Mutating a minibinder against a thioesterase

The starting design is a helical minibinder of 69 residues that rests against strands and loops of a thioesterase.

Target sequence: MARHVFRCPLRWGDMDAYGHVNNVLFLRYLEEARIDLMFRLADREGGGTFSGGSVVARHEIDYLRPLVHRYEPVAIETWVESINAASMTVRYEVKDEQAVYARAATVVVPYSLAEQRPRRITREERAFLERYRDEGAVVG

Starting design: SRRLRRALKKFSAPDLEALYDAMDAVIDAGGGYDIEAVNAAYDVKQIVEELLEERGLLDDFMRRLRRRR

Backbone model:
Amino acid sequence: MARHVFRCPLRWGDMDAYGHVNNVLFLRYLEEARIDLMFRLADREGGGTFSGGSVVARHEIDYLRPLVHRYEPVAIETWVESINAASMTVRYEVKDEQAVYARAATVVVPYSLAEQRPRRITREERAFLERYRDEGAVVG
Amino acid sequence: SRRLRRALKKFSAPDLEALYDAMDAVIDAGGGYDIEAVNAAYDVKQIVEELLEERGLLDDFMRRLRRRR
């Protein structure tokens, strides 16, 4: 079981007036990491693709330390905390060798475009998500 | 859960089918907002599917359900 690591470039335009990543834009960085896990890796590893649609039911984020622009990407570790019939919880740490800048969770609800409603997570999707379930999570 | 499955085993096939339809209504109403209810509804639907399959009735039910859309 492993945490996926996404190397996220920091964009100059994402800084606020004080030179730090705007708190709202952290959610944008988390989205990129989540997409990398749920679309790119899922497709490669036979978990299907979650690209048929999903909605976010909830975000939780703790801002632990200001993140200043630099050219070196920040690491976003991403893993699965829990898997239900029609939802999953994804966890993140935004970090480098110096600090953890943020910790977060996202509740994701896969969606059926054909039925226009939440759908059941498939067996193949569940097997993929289980590979990224980390029992050694920071809090857990 | 085992307790819920045991209780639902006592339902007639028409009652199991009605419960399945009711859970679909819960899912539609919950959308992305009431995910606890949506998850629970899918858990109930899974039990109903398993019980109807044990009775040899699932395929016919699913065909009828698809035609109603």
């Amino acid at each position: 079981m492993a945490r996926h690591v996404f190397r996220c470039p920091l964009r100059w335009g994402d800084m606020d007036a004080y030179g730090h990543v705007n708190n709202v834009l952290f959610l944008r960085y988390l989205e990129e990491a989540r997409i990398d896990l749920m679309f790119r890796l899922a497709d490669r590893e036979g978990g299907g693709t979650f690209s048929g649609g999903s909605v976010v039911a909830r975000h939780e984020i703790d801002y632990l330390r200001p993140l200043v622009h630099r050219y070196e990407p920040v690491a976003i570790e991403t893993w699965v905390e829990s898997i239900n019939a029609a939802s999953m919880t994804v966890r993140y740490e935004v970090k480098d060798e110096q600090a953890v800048y943020a910790r977060a969770a996202t509740v994701v609800v896969p969606y059926s475009l054909a039925e226009q409603r939440p759908r059941r997570i498939t067996r193949e999707e569940r097997a993929f998500l289980e590979r990224y379930r980390d029992e050694g999570a920071v809090v857990g | 859960s085992r307790r819920l499955r045991r209780a639902l085993k006592k339902f007639s096939a028409p009652d199991l089918e009605a419960l399945y339809d009711a859970m679909d209504a819960v899912i539609d109403a919950g959308g992305g907002y009431d995910i606890e209810a949506v998850n629970a509804a899918y858990d109930v639907k899974q039990i109903v599917e398993e019980l109807l399959e044990e009775r040899g009735l699932l395929d016919d039910f699913m065909r009828r359900l698809r035609r109603r859309r």

On the binder's second helix, D24 and D28 form salt bridges with target R117, and I27 lies against it. On the third, I35 touches target V109, V38 meets target P118, and N39 hydrogen-bonds to target A86 and S87. Binder Y42 nestles among target A86, P118, R119 and R120, while binder E49 pairs with target R120.

All structures and binding effects described here come from computation, and none from experiment. Each trial mutates the parent sequence, meaning the best binder so far, and is compared with it. Residues belong to the binder unless marked as the target's.

What does D28H+G31L do to the starting design? Computed binding goes down. D28 paired with target R117 and G31 grazed target P118, whereas the variant cannot be placed reliably. Losing the negative charge or crowding the loop could be responsible.

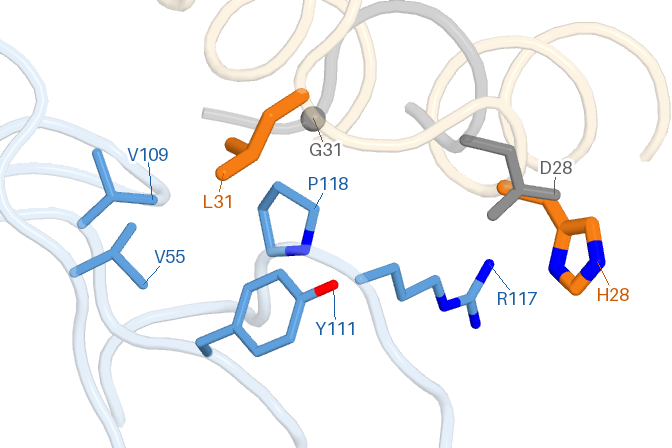
D28H+G31L near target V55, V109, Y111, R117 and P118, with old side chains gray, new ones orange and target residues blue. Throughout, dashed lines are the polar contacts of just the one model drawn; a bond that most other predictions lack is treated as absent in the text.

How does G32L+K45M fare? Predicted affinity increases, and this becomes the parent sequence. G32 only skimmed the target, but L32 reaches from its loop onto the hydrophobic side chains of target V55, V109 and Y111. M45 hardly meets target R120, yet it removes a positive charge that sat near target R117 and R120. Added burial, reduced repulsion or both probably outweigh the loss of N39's hydrogen bond to the target S87 backbone.

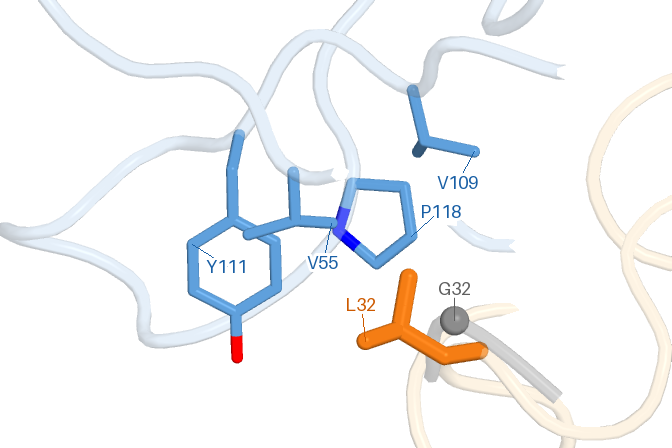
G32L beside target V55, V109, Y111 and P118.

What follows from I27M+Y42F? Computed binding goes down sharply, leaving no dependable model of the complex. I27 rested against target R117, and Y42 hydrogen-bonded to the backbone of target P118. Phenylalanine keeps the ring but lacks the hydroxyl, a plausible cause, although methionine may share the blame.

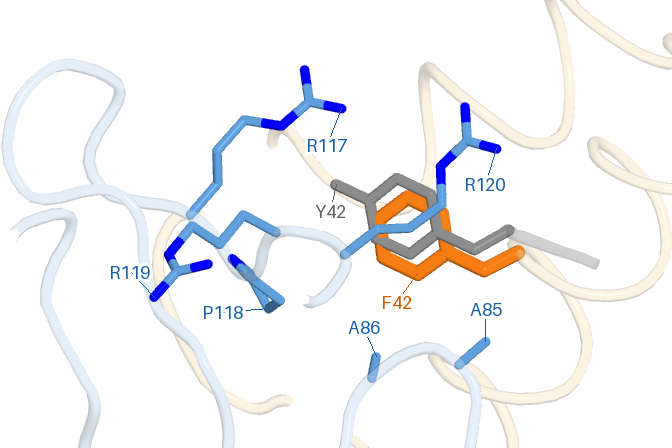
Y42F among target A86, P118, R119 and R120.

What happens with M45W+E49N? There is a large decrease in predicted affinity, and the binder's position becomes uncertain. M45 brushed target R120, while E49 formed a salt bridge with it. Neutral asparagine cannot replace that attraction, and a bulky tryptophan one helical turn away might crowd the same arginine.

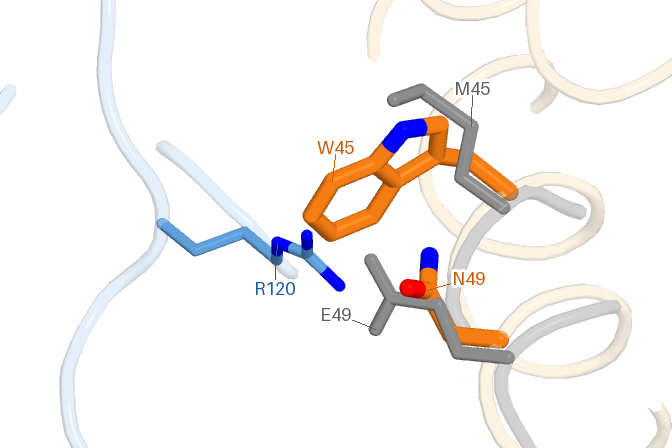
M45W+E49N near target R120, with the variant superimposed on the parent's pose.

How does Y20Q+L32W compare with the parent sequence? It is inferior by the score. Y20's faint contact with target R120 fades with glutamine. W32 still touches target V55 and Y111, but exchanges target V109 for P118. The broad ring may fit this patch less well than branched leucine, though its effect is not isolated.

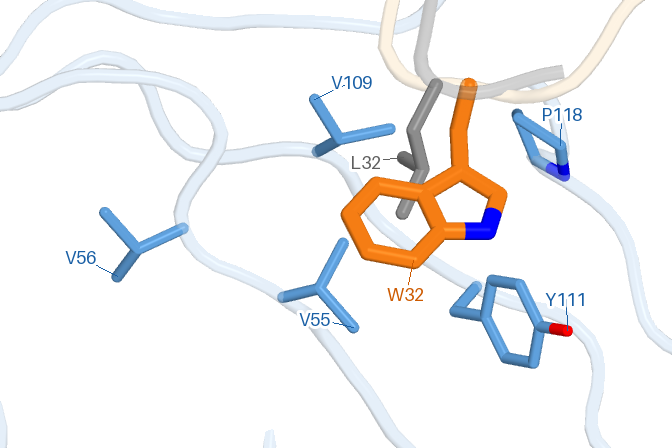
L32W beside target V55, V109, Y111 and P118.

Which way does G31S+Y42R move computed binding? It goes far down, and no trustworthy placement emerges. G31 made only glancing contact with target P118, but Y42 lay against target A86, P118, R119 and R120. Arginine there would remove the aromatic ring and bring positive charge to an already positive surface, a likely source of the loss.

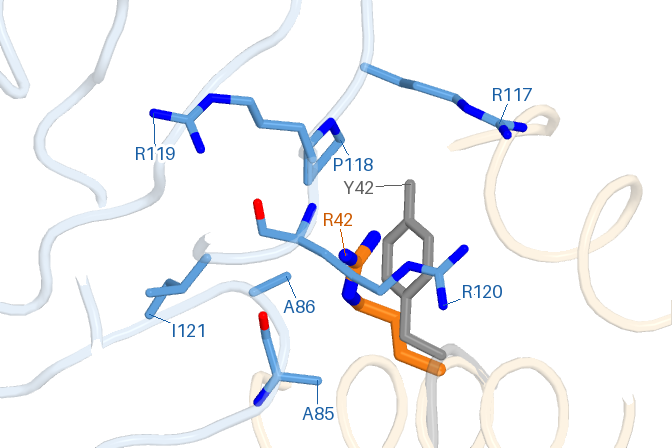
Y42R near target A86 and R117 through I121, with the variant superimposed on the parent's pose.

What is the effect of D28E+I35W? Predicted affinity decreases. E28 preserves the salt bridge to target R117, but D24 loses its backbone hydrogen bond with that residue. Where I35 touched target S87 and V109, W35 lies on target A57 and V107. The larger side chains may disturb the fit of both helices.

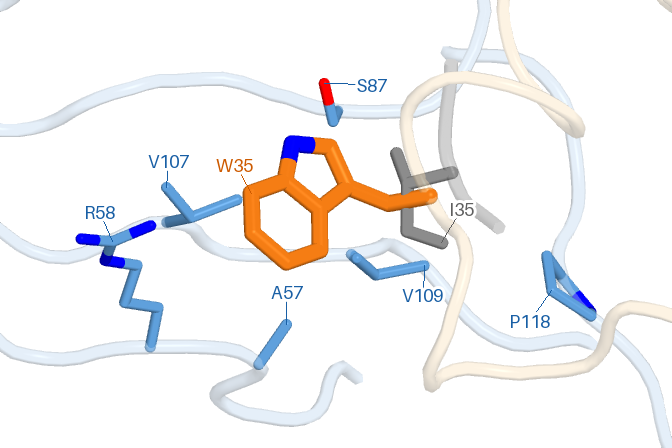
I35W near target A57, S87, V107 and V109.

Where does D28Q+Y42W leave the design? It is far inferior by the score, with a placement too doubtful to show new contacts. Glutamine lacks the charge that paired D28 with target R117, and tryptophan lacks the hydroxyl that Y42 offered the target P118 backbone. Two polar anchors are probably weakened at once.

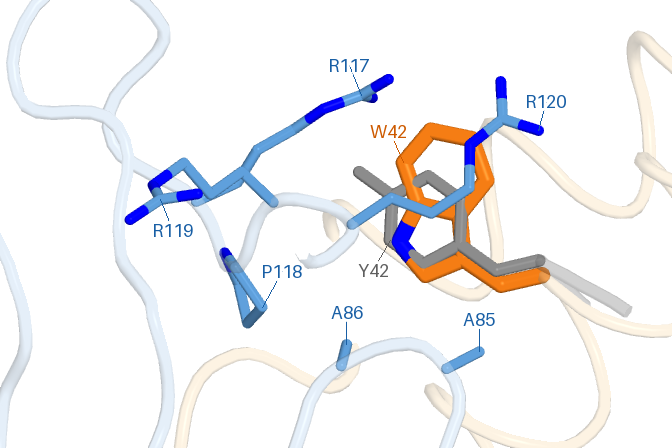
Y42W among target A85, A86 and R117 through R120.

What comes of Y33R+I35L? Computed binding goes up, and both mutations join the parent sequence. Position 33 has no lasting target contact before or after. L35 keeps isoleucine's contact with target V109 and gives up target S87, while D28 now nestles against target R117 as well as pairing with it. Leucine generally suits a helix better than isoleucine, but the contacts do not clearly explain the gain.

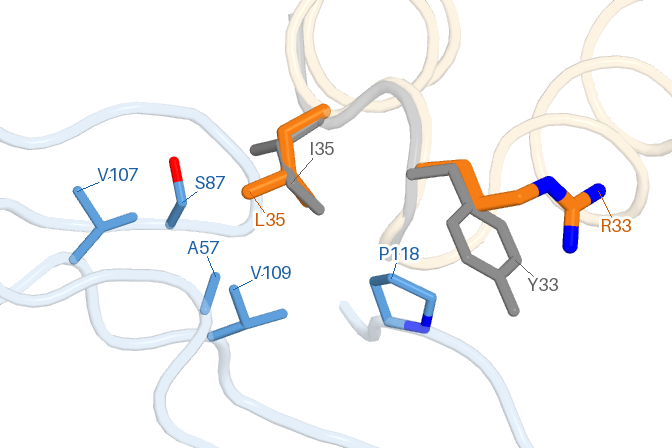
Y33R+I35L with target A57, S87, V107, V109 and P118.

How does the design respond to D28W+Y42W? Its predicted affinity decreases. W28 lies against target E115 and R117 without the former salt bridge. W42 retains target R119 and R120 and adds target A85, but leaves target A86 and P118, losing the backbone hydrogen bond too. N39 regains its bond to the target S87 backbone, apparently too little compensation.

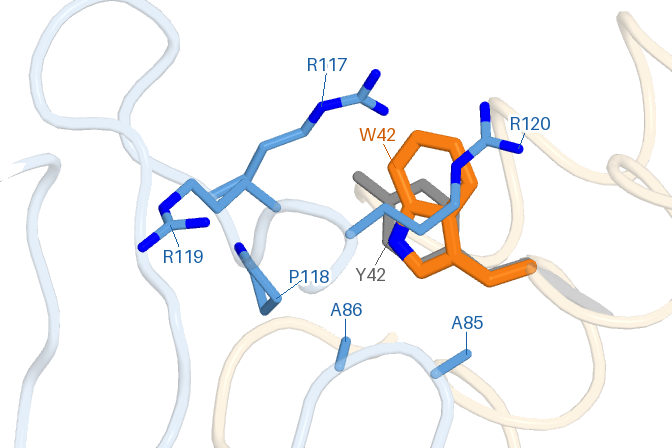
Y42W beside target A85, A86, P118, R119 and R120.

What about Y42E+D43F? Computed binding goes down steeply. E42 touches target A86 and forms a salt bridge with target R120, but tyrosine's contacts with target P118 and R119 disappear, as does a hydrogen bond from Q46 to target R120. Position 43 only grazes target A85 either way. A complementary charge seems a poor substitute for tyrosine's ring and hydroxyl.

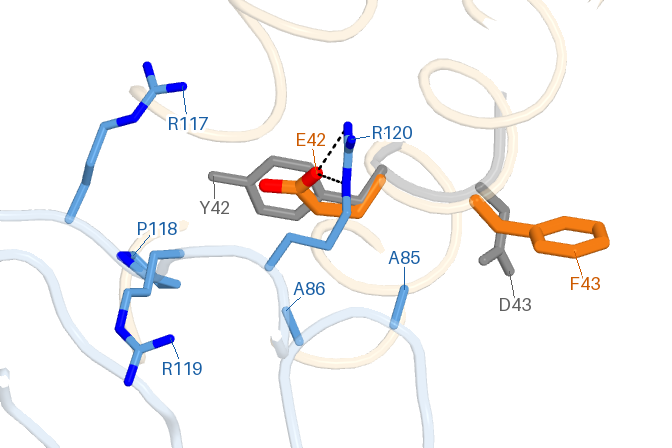
Y42E+D43F near target A85, A86, P118, R119 and R120.

Is D28E+Y42W superior or inferior to the parent sequence? By the score, it is inferior. E28 maintains the salt bridge with target R117, though it loses the close packing, and N39 gains a bond to the target S87 backbone. W42 rests on target R119 and R120, again missing target A86 and P118. With the charge at 28 preserved, suspicion falls on tryptophan, although glutamate may carry its own cost.

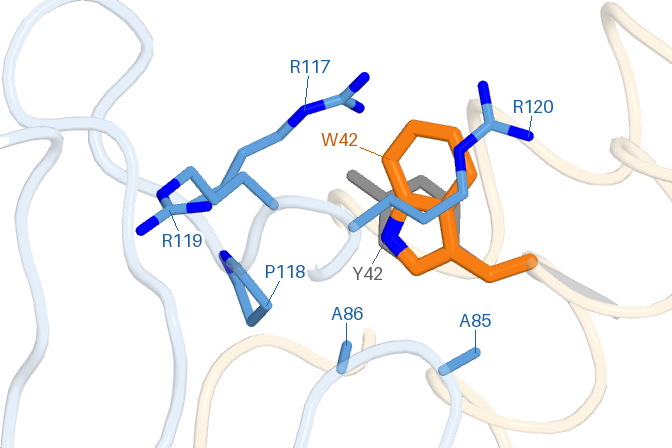
Y42W with target A86, R117, P118, R119 and R120.

What does F11W+L65F change? Predicted affinity increases, so the pair is carried forward into the parent sequence. Neither position 11, in a loop, nor position 65, in the fourth helix, steadily touches the target before or after. The larger aromatic groups might support the binder's own fold, but the contacts leave this result unexplained.

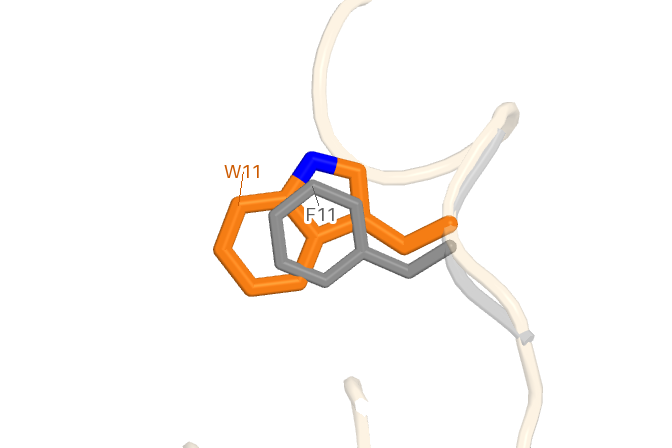
F11W, with no target residue near enough to be drawn.

How does D28R+D43N turn out? Computed binding goes down. The salt bridge from D28 to target R117 gives way to a marginal contact between two arginines, and D24 loses its backbone hydrogen bond there. N43 brushes target A85 just as D43 did, so charge reversal at 28 is the likelier cause.

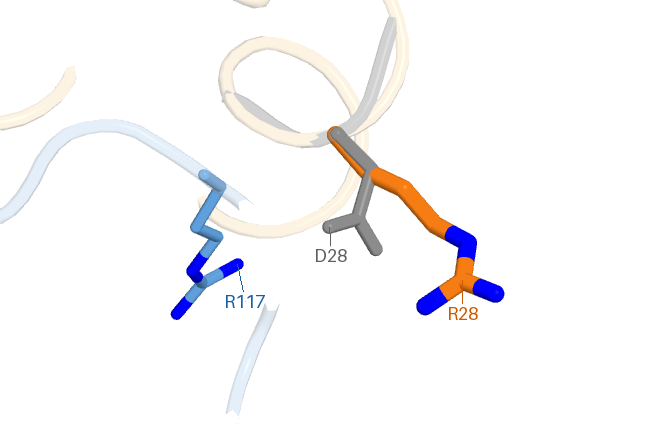
D28R beside target R117.

What results from L32F+R69K? Predicted affinity decreases. F32 keeps leucine's contacts with target V55, V109 and Y111 and adds target P118. K69, like R69, pairs with target E115 while sitting near the positive charge of target R117. These contacts reveal no cause, and touching more of the target evidently need not improve a prediction.

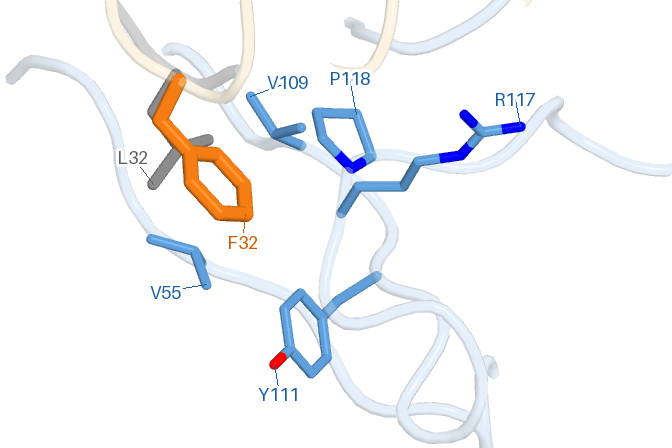
L32F near target V55, V109, Y111 and P118.

How does D24E+N39L affect the design? The variant is much inferior by the score. E24 keeps the salt bridge with target R117 but loses the backbone hydrogen bond. N39 touched target N84 and hydrogen-bonded to target A86 and S87, whereas L39 simply rests against target A86, S87 and V109. Nearby, L32 shifts from target V109 to P118, and L35 adds target A57 and P118. The extra nonpolar contact apparently cannot replace well-aimed hydrogen bonds.

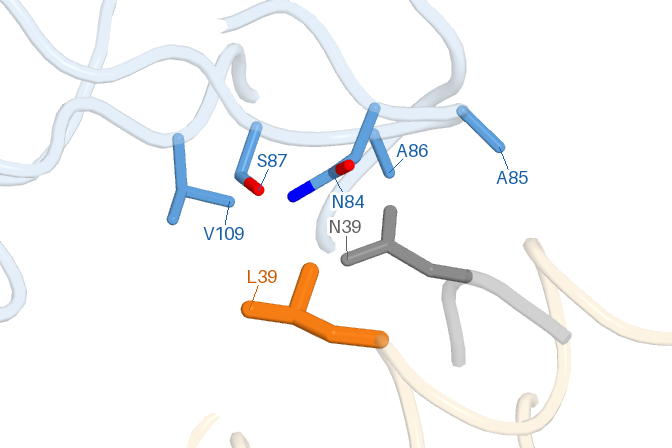
N39L among target N84, A85, A86, S87 and V109.

What does L35V+D43N do? Computed binding goes down. V35 still meets target V109, N43 still skims target A85, and N39 gains a bond to the target S87 backbone, so the contacts offer no clear reason. Valine's smaller size and weaker preference for helices could matter, as could losing the charge at 43.

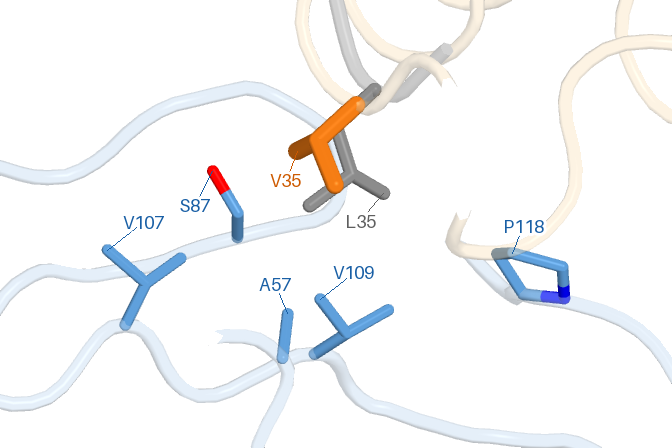
L35V near target A57, S87, V107, V109 and P118.

The best design overall carries F11W+G32L+Y33R+I35L+K45M+L65F. It is far superior to the start by the score, and its interface is predicted with confidence.

Final design: SRRLRRALKKWSAPDLEALYDAMDAVIDAGGLRDLEAVNAAYDVMQIVEELLEERGLLDDFMRRFRRRR

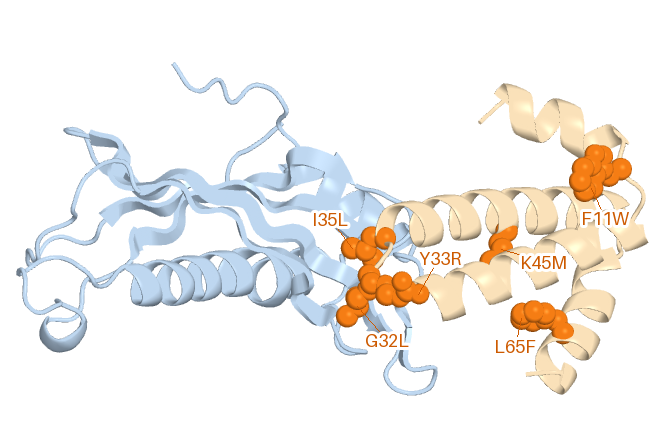
The whole final complex, with the target pale blue, the binder pale orange and side chains that differ from the start as orange spheres.

What does this target want from a binder? The predictions favor acidic and polar side chains facing its arginines: D24 and D28 at target R117, supported by nonpolar I27, and Q46 and E49 at target R120, with an uncharged methionine nearby at 45. They favor tyrosine at 42, whose ring and hydroxyl both engage the region around target P118, next to V38, and asparagine at 39 for hydrogen bonds to target A86 and S87. On the hydrophobic patch of target V55, V109 and Y111, they favor medium-sized aliphatic side chains, namely leucines at 32 and 35.

Because the mutations came in pairs, these individual preferences remain inferences. The predictions argue against positive charge at 28 or 42, removing the acids at 28 or 49, large aromatic rings at 32 or 35, and trading the hydrogen bonds of D24, N39 or Y42 for extra bulk or a new salt bridge.